# Editing a nanobody against the toxin HigB

The target is HigB, the RelE-like toxin of a type II HigAB toxin-antitoxin system from Gammaproteobacteria: MKVVATHRLAEAKEKFPASKTALDGWFRIMNFTDFPSELALRQSFAEMRNSGNEYWFLVPGTTLLLKAMINFKAQVAMVKDIRPGVL

The starting nanobody, numbered sequentially along its chain: QVQLVESGGGLVQAGGSLRLSCAASGRVTSNTDYAWFRQAPGKEREFVAAVFSDGDKFYADSVKGRFTISRDNAKNTVFLQMNSLKPEDTAVYYCAARLSSGDSYSSSGKKYWGQGTQVTVSS

Predicted starting complex, target first:
């Protein structure tokens, strides 16, 4: 799935340097994998929630929530926000 | 060019184990990322596991705790140890590779696929 607006990932790595590896890991999986559906995402990301096409991921091993807009037909994930939080 | 050849598939009873291997050749380095995917008849190809160039691993929730991915960079080989196999694990298993972008968020880099190896789990 193509990940866009990746400047927000770069900014989050600067703000939360201890989470750099985890943020890169989320990008790598999303970029490497062709997730065809919400069900396919849930098989890979146990700690996620969605409302419509907005998705929240608890970045594995961190306290960071990553918000993304996901279009499965286009295979695009747009990073919207990354901040500390809970699902 | 990258060439991937899977092996180790076969017929096994439920509760059994198999170890899949994927031999990578061509333009592969220690900076190559690897993954296993599977496709059952009438279903879409689904993600199984990945191992990244820095040694990080990721598993689909459906296989977590049962499957283990590993890599041998000296041999450019990736393994999938499959334990506690179930009939629903029956699929063609594909190895995939992509050159790592390092710390770059580039979406570039062609994915390379093997031809697959059949795993059949009987009850």
């Amino acid at each position: 799935m193509k990940v866009v607006a990746t400047h927000r990932l770069a900014e989050a790595k600067e703000k939360f340097p201890a989470s750099k590896t985890a943020l890169d890991g989320w990008f790598r999986i999303m970029n490497f994998t062709d997730f065809p559906s919400e069900l396919a995402l849930r098989q890979s990301f146990a700690e996620m929630r969605n409302s419509g096409n907005e998705y929240w991921f608890l970045v594995p091993g961190t306290t960071l929530l990553l918000k993304a807009m996901i279009n499965f037909k286009a295979q695009v994930a747009m990073v919207k926000d990354i901040r500390p939080g809970v699902l | 060019q990258v060439q991937l050849v899977e092996s180790g598939g076969g017929l096994v009873q439920a509760g059994g184990s198999l170890r899949l291997s994927c031999a990578a050749s061509g333009r592969v380095t220690s900076n190559t990322d690897y993954a296993w995917f599977r496709q059952a008849p009438g279903k879409e190809r689904e993600f199984v596991a990945a191992v990244f160039s820095d040694g990080d691993k990721f598993y689909a929730d459906s296989v977590k705790g049962r499957f283990t991915i590993s890599r041998d960079n000296a041999k450019n080989t990736v393994f999938l140890q499959m334990n506690s196999l179930k009939p629903e694990d029956t699929a063609v298993y594909y190895c995939a590779a992509r050159l790592s972008s390092g710390d770059s968020y580039s979406s570039s880099g062609k994915k390379y696929w093997g031809q697959g190896t059949q795993v059949t789990v009987s009850s």

All structures and effects on binding here are computed predictions, not measurements.

## Step 1: Phe52→Tyr

Problem: Say we engineer Phe52→Tyr into the binder's CDR2. Gain, loss, or no real change?

Solution: A predicted loss. Phe52 rests against target Arg28, while the tyrosine variant cannot be placed with confidence. The added hydroxyl may be unwelcome here. The starting design remains the running best.

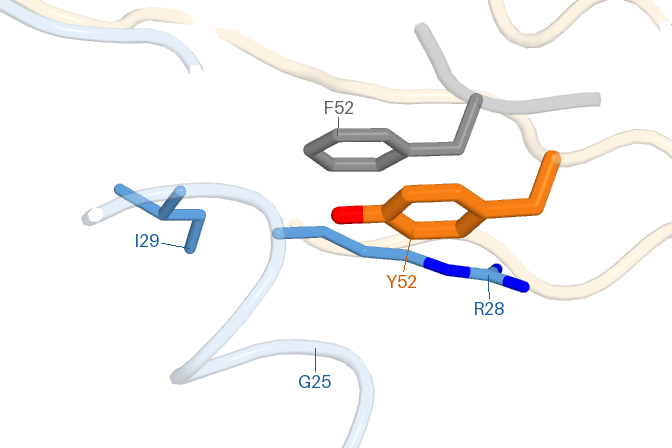
Phe52→Tyr, with the old side chain gray, the new one orange and target Gly25, Arg28 and Ile29 blue. In every panel, a dashed line is a polar contact in that particular model; the text counts only contacts that most of the models share.

## Step 2: Phe52→Glu and Tyr105→Phe

Problem: True or false: Phe52→Glu with Tyr105→Phe weakens the binder.

Solution: True, predicted binding is far weaker, and both are dropped. In CDR3, Tyr105 contacts target Thr6, Leu9, Ala10, Lys13 and Phe27 and hydrogen-bonds to Lys13 and Asp24. The edits remove its hydroxyl and swap Phe52's ring for a charge. No reliable pose emerges, and their effects cannot be separated.

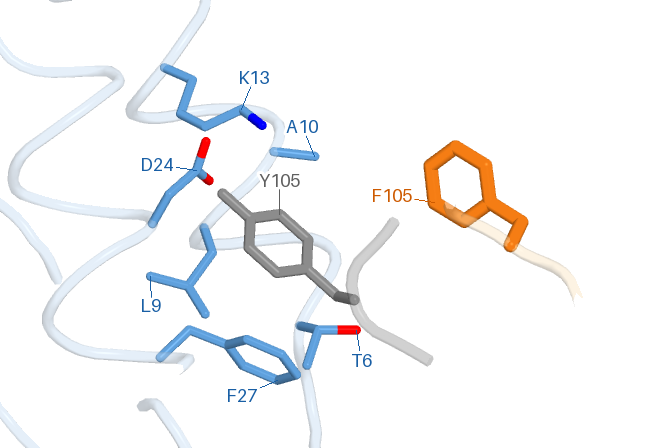
Tyr105→Phe overlaid on the earlier pose, with target Thr6, Leu9, Ala10, Lys13, Asp24 and Phe27.

## Step 3: Asp54→Glu

Problem: What's the verdict on Asp54→Glu in CDR2?

Solution: Unfavourable, with weaker predicted binding, so Asp54 stays. It forms a salt bridge with target Arg28. Glutamate keeps the charge but may reach too far, though its uncertain pose cannot confirm that.

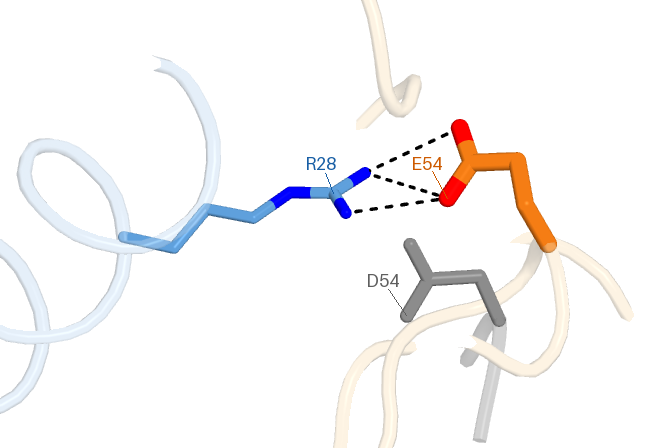
Asp54→Glu beside target Arg28.

## Step 4: Phe52→Glu and Ala96→Leu

Problem: Say we combine Phe52→Glu with Ala96→Leu. Gain, loss, or no real change?

Solution: A large predicted loss, and neither is kept. The ring against target Arg28 disappears, while CDR3's Ala96, which only grazes target Phe32, gains bulk. The variant has no dependable pose, and either edit could be responsible.

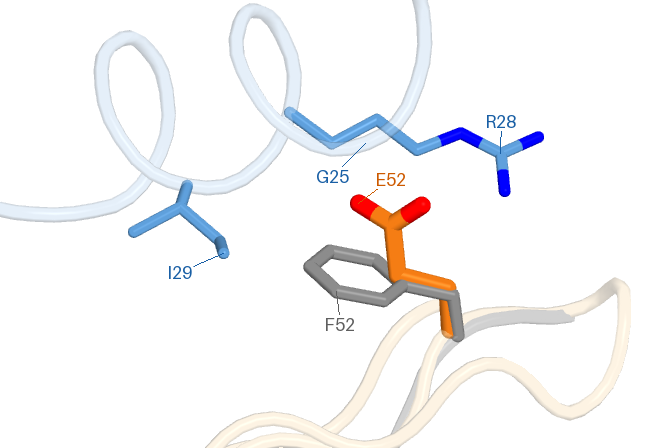
Phe52→Glu overlaid on the earlier pose, with target Gly25, Arg28 and Ile29.

## Step 5: Ser106→Asn

Problem: True or false: Ser106→Asn weakens the binder.

Solution: False; modelled binding barely shifts. Neither polar side chain makes a lasting target contact from this CDR3 position, which probably explains the indifference. Ser106 stays.

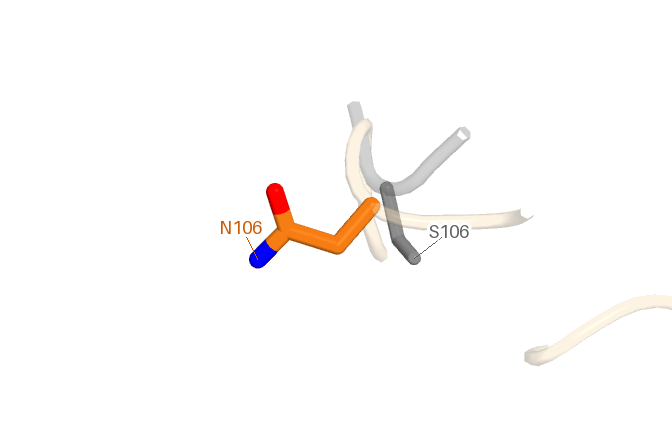
Ser106→Asn, with no target residue close enough to draw.

## Step 6: Asp54→Glu and Ala96→Lys

Problem: What's the verdict on Asp54→Glu with Ala96→Lys?

Solution: Unfavourable: predicted binding falls, and both are discarded. One edit lengthens the acid paired with target Arg28, and the other puts a charge near target Phe32. The pose is uncertain, and since Asp54→Glu hurts alone, lysine's contribution is unclear.

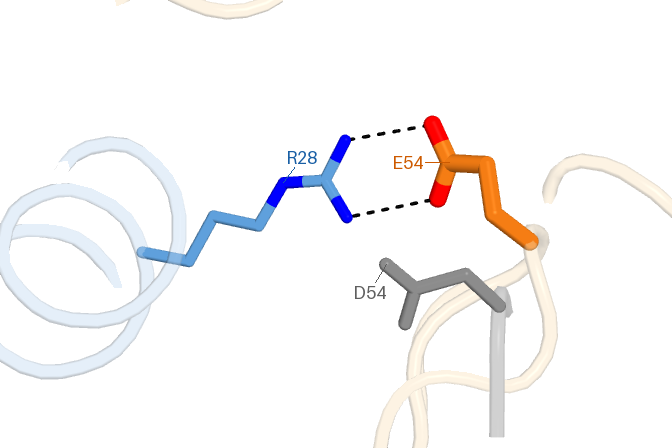
Asp54→Glu near target Arg28.

## Step 7: Ser104→Leu

Problem: Say we put Ser104→Leu into CDR3. Gain, loss, or no real change?

Solution: A predicted gain, making this the running best. Serine only brushes target Phe27, whereas leucine settles against Asp24, Phe27 and Arg28. Covering this helical surface with a larger hydrophobic group plausibly outweighs the loss of binder Tyr105's hydrogen bond to target Asp24.

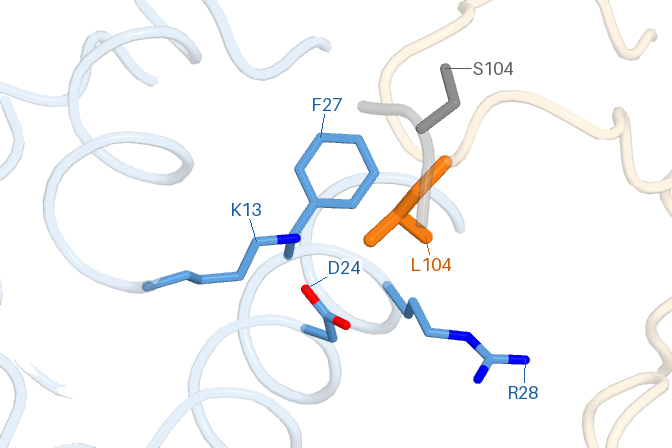
Ser104→Leu among target Lys13, Asp24, Phe27 and Arg28.

## Step 8: Lys111→Thr

Problem: True or false: Lys111→Thr in CDR3 weakens the binder.

Solution: False, predicted binding strengthens, and the edit carries forward. Threonine gives up lysine's salt bridge to target Asp34 but still touches target Phe32 and hydrogen-bonds to its backbone. Elsewhere, binder Glu46 meets target Gln43, binder Phe52 reaches target Gly25, and binder Phe47's backbone hydrogen-bonds to target Ser44. The shorter side chain may let the surfaces sit closer.

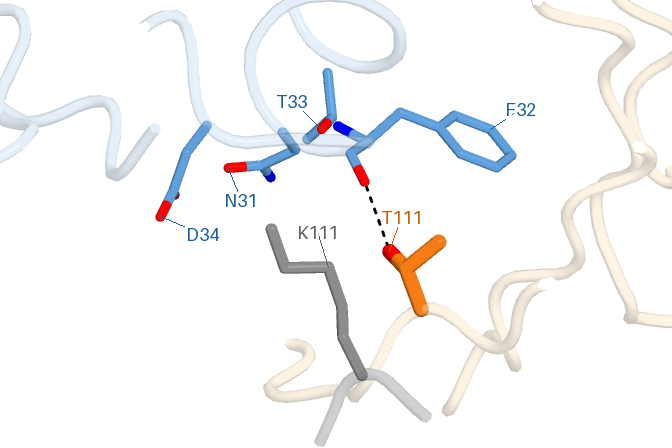
Lys111→Thr with target Asn31, Phe32, Thr33 and Asp34.

## Step 9: Ser100→Tyr

Problem: What's the verdict on Ser100→Tyr in CDR3?

Solution: Favourable: computed binding improves, and Tyr100 joins the running best. Serine has no consistent contact, and tyrosine only skims target Phe27, Arg28 and Asn31. The benefit may be indirect, since binder Asp33 now meets target Arg28 and binder Tyr105 regains its hydrogen bond to target Asp24.

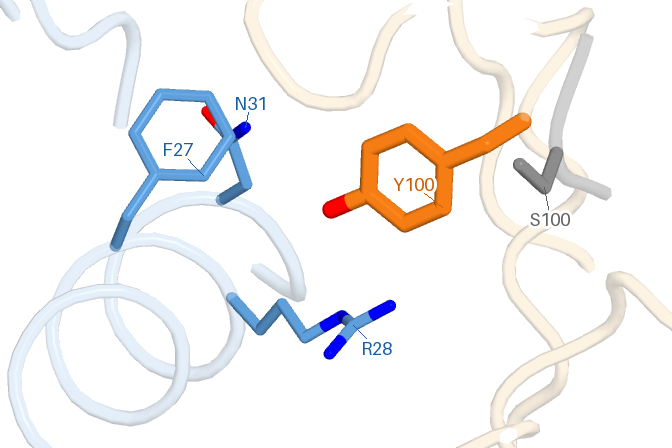
Ser100→Tyr near target Phe27, Arg28 and Asn31.

## Step 10: Arg98→Lys

Problem: Say we make Arg98→Lys in CDR3. Gain, loss, or no real change?

Solution: A predicted loss, so Arg98 stays. Both residues lie against target Asn31 and Phe32, but only arginine hydrogen-bonds to Asn31's backbone. Its branched guanidinium group likely offers a geometry that lysine's single amine cannot match.

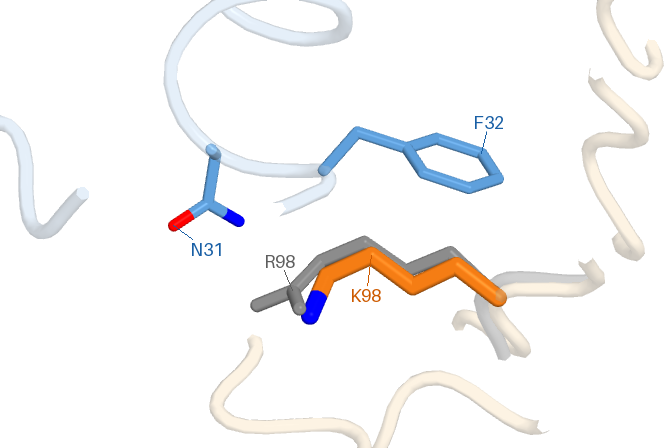
Arg98→Lys beside target Asn31 and Phe32.

## Step 11: Ala35→Val

Problem: True or false: Ala35→Val in CDR1 weakens the binder.

Solution: True, modelled binding weakens, and Ala35 remains. Valine still touches target Phe32, but binder Asp33, Glu44 and Arg98 lose their packing against target Phe32, Pro36 and Asn31, respectively. The extra bulk may wedge the surfaces apart.

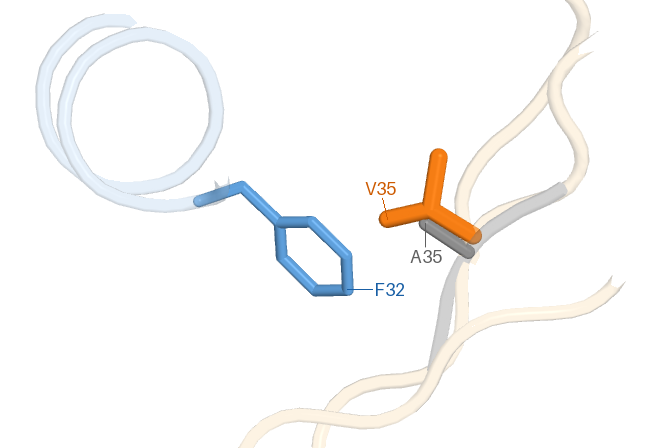
Ala35→Val beside target Phe32.

## Step 12: Asp56→Gly and Phe58→His

Problem: What's the verdict on Asp56→Gly with Phe58→His in CDR2?

Solution: Favourable: predicted binding improves, and both enter the running best. Glycine loses aspartate's hydrogen bond and most of its contact with target Thr21. Histidine keeps phenylalanine's contacts with target Ile29 and Pro60, drops Ala22 and Gly25, and hydrogen-bonds to Ser44's backbone.

That bond may help, but neither edit is tested alone, and other changes don't explain a gain. Binder Phe47 loses its bond to target Ser44, binder Asp33 leaves target Phe32, and binder Asp54 approaches the like-charged target Asp24.

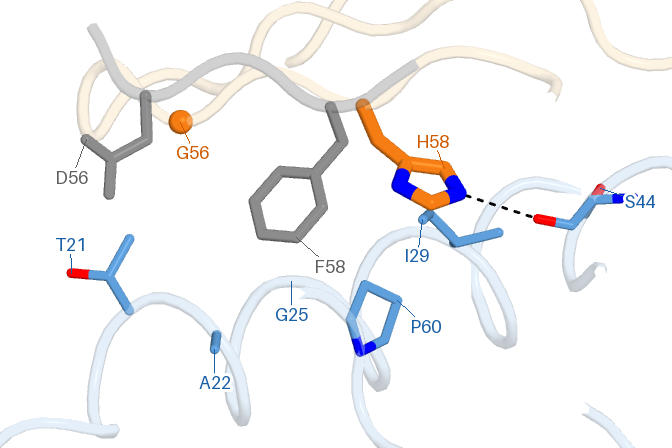
Asp56→Gly and Phe58→His with target Thr21, Ala22, Gly25, Ile29, Ser44 and Pro60.

## Step 13: Ala97→Gly

Problem: Say we introduce Ala97→Gly in CDR3. Gain, loss, or no real change?

Solution: No real change is predicted, so Ala97 stays. Either residue only grazes target Phe32, suggesting the methyl group contributes little. Binder Asp33 regains contact with that phenylalanine without evident benefit.

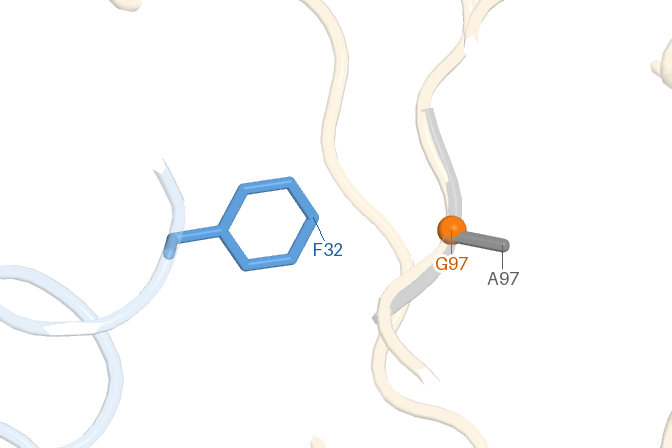
Ala97→Gly near target Phe32.

## Step 14: Tyr34→Arg

Problem: True or false: Tyr34→Arg in CDR1 weakens the binder.

Solution: False; predicted binding is about level, and Tyr34 stays. Both residues merely brush target Phe32, and changes elsewhere may cancel out. Binder Asp33 gains target Phe32, and binder Glu44 gains target Ala40 and Gln43. Meanwhile, binder Asp54 loses its salt bridge, and binder His58 releases target Ser44 and Pro60.

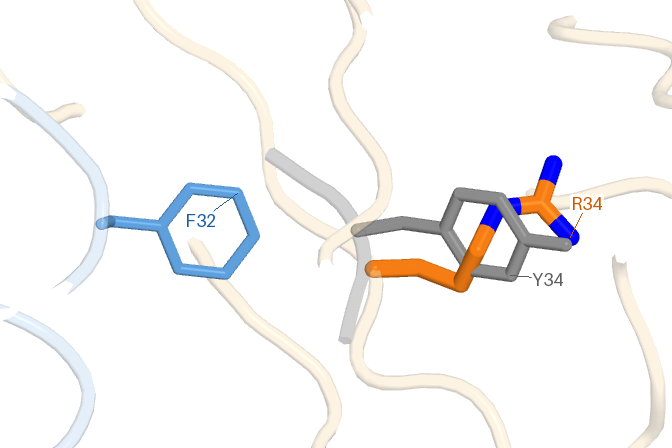
Tyr34→Arg near target Phe32.

## Step 15: Tyr105→Leu

Problem: What's the verdict on Tyr105→Leu?

Solution: Neutral. Computed binding hardly moves, and the edit is not adopted. Leucine retains target Leu9, Ala10 and Phe27 while losing Thr6, Lys13 and the hydrogen bond to Asp24. The hydrophobic contacts therefore seem to matter most.

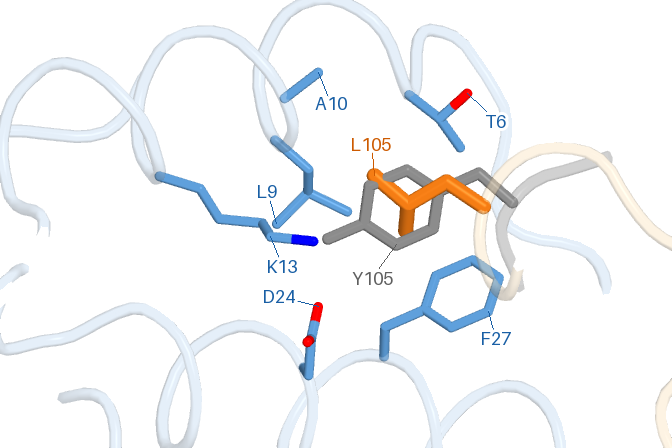
Tyr105→Leu with target Thr6, Leu9, Ala10, Lys13, Asp24 and Phe27.

## Step 16: Phe52→Met

Problem: Say we engineer Phe52→Met into the binder. Gain, loss, or no real change?

Solution: A large predicted loss, so Phe52 stays. The ring covers target Gly25, Arg28 and Ile29, whereas methionine meets Phe27 and Asn31 in a shifted pose. Binder Glu46, Asp54 and His58 lose their links to target Gln43, Arg28 and Ser44. A flexible chain apparently cannot seat the binder as the flat ring does.

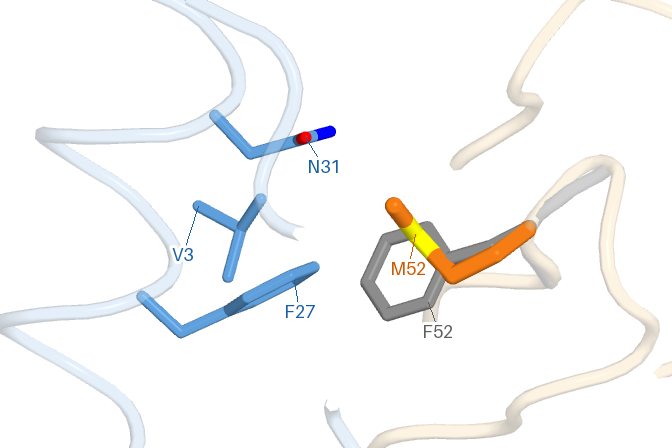
Phe52→Met with target Val3, Phe27 and Asn31, the old binder overlaid on the new pose.

## Step 17: Thr111→Met

Problem: True or false: Thr111→Met weakens the binder.

Solution: True, predicted binding drops sharply, and Thr111 remains. Methionine touches target Phe32 but lacks the hydrogen bond to its backbone that both threonine and lysine donate, a likely cause. Binder Asp33 and Asp61 pick up contacts with target Phe32 and Gln43, but binder Glu46, Phe47 and Phe52 lose theirs with target Gln43, Ser44 and Gly25.

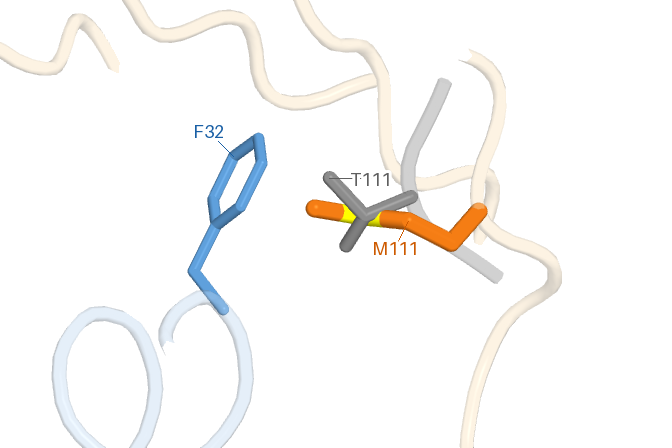
Thr111→Met beside target Phe32.

## Step 18: Tyr34→Thr and Phe52→Leu

Problem: What's the verdict on Tyr34→Thr with Phe52→Leu?

Solution: Unfavourable, with far weaker predicted binding, and neither is kept. Position 34 still just grazes target Phe32, while leucine holds target Arg28 but loses Gly25 and Ile29. Binder Ser53 gains a hydrogen bond to that arginine, but binder Asp54 loses its salt bridge and His58 releases target Ser44 and Pro60. The missing ring is a plausible cause, though this pair cannot isolate it.

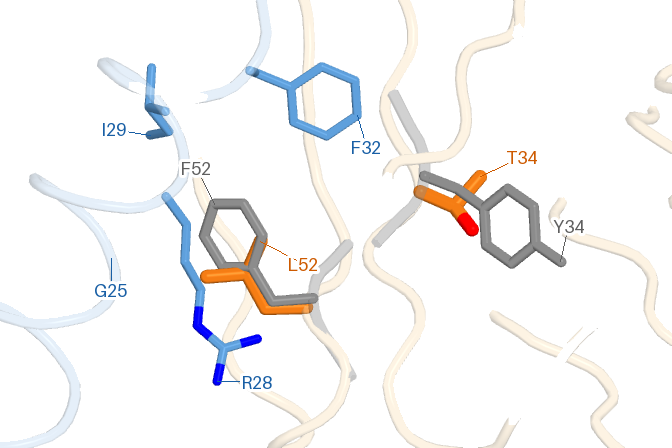
Tyr34→Thr and Phe52→Leu with target Gly25, Arg28, Ile29 and Phe32.

## Step 19: Tyr105→Glu

Problem: Say we make Tyr105→Glu. Gain, loss, or no real change?

Solution: A large predicted loss, so Tyr105 stays. Glutamate only skims target Lys13 and Phe27, giving up tyrosine's broad packing and hydrogen bond. Contacts also rearrange elsewhere, with binder Phe52 leaving target Ile29 and binder Asp61 nearing the like-charged target Glu47. Since leucine is tolerated, the likely trouble is a negative charge on a hydrophobic patch beside target Asp24.

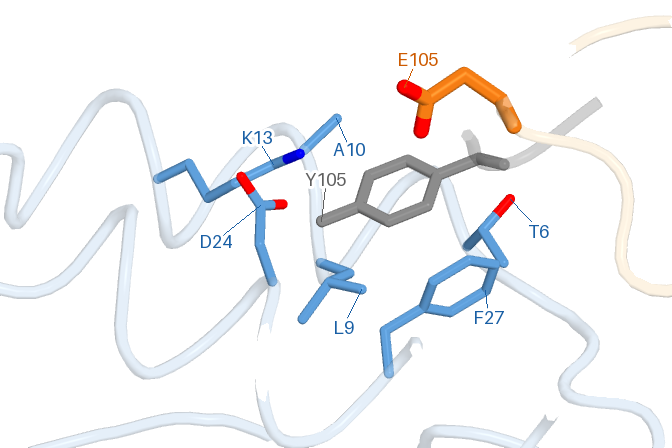
Tyr105→Glu with target Thr6, Leu9, Ala10, Lys13, Asp24 and Phe27.

## The overall best design

The best design carries Asp56→Gly, Phe58→His, Ser100→Tyr, Ser104→Leu and Lys111→Thr. Its interface is confidently modelled, and it is predicted to bind far better than the start.

Its sequence: QVQLVESGGGLVQAGGSLRLSCAASGRVTSNTDYAWFRQAPGKEREFVAAVFSDGGKHYADSVKGRFTISRDNAKNTVFLQMNSLKPEDTAVYYCAARLYSGDLYSSSGKTYWGQGTQVTVSS

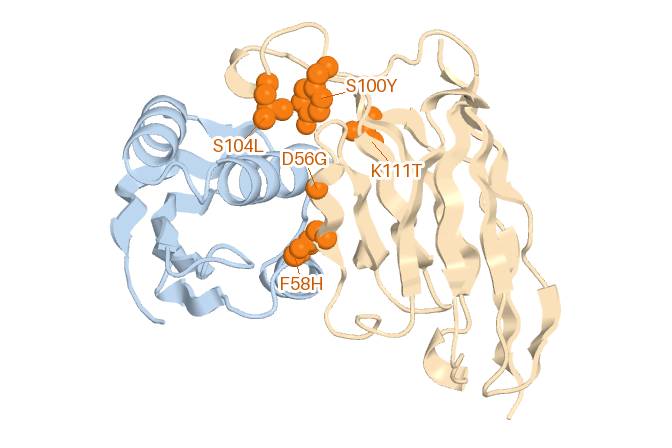
The final complex, with the target pale blue, the binder pale orange and the changed side chains as orange spheres.

## What HigB wants from a binder

The predictions favor hydrophobic cover for the target's helices: phenylalanine at binder position 52 over target Gly25, Arg28 and Ile29, leucine at 104 against target Phe27, and tyrosine or leucine at 105 on target Leu9, Ala10 and Phe27. Binder Asp33 and Asp54 complement target Arg28 with salt bridges, and Tyr100 seems to help from the edge.

Around target Asn31 and Phe32, they favor a small alanine at binder position 35 and side chains that hydrogen-bond to the target's backbone, namely Arg98 and Thr111. In CDR2, Gly56 and His58 are favored as a pair.

They argue against replacing binder Phe52, even with tyrosine, and against extra bulk at 35, an acid at 105 or methionine at 111. Matching charge is not enough either, since both Asp54→Glu and Arg98→Lys weaken predicted binding.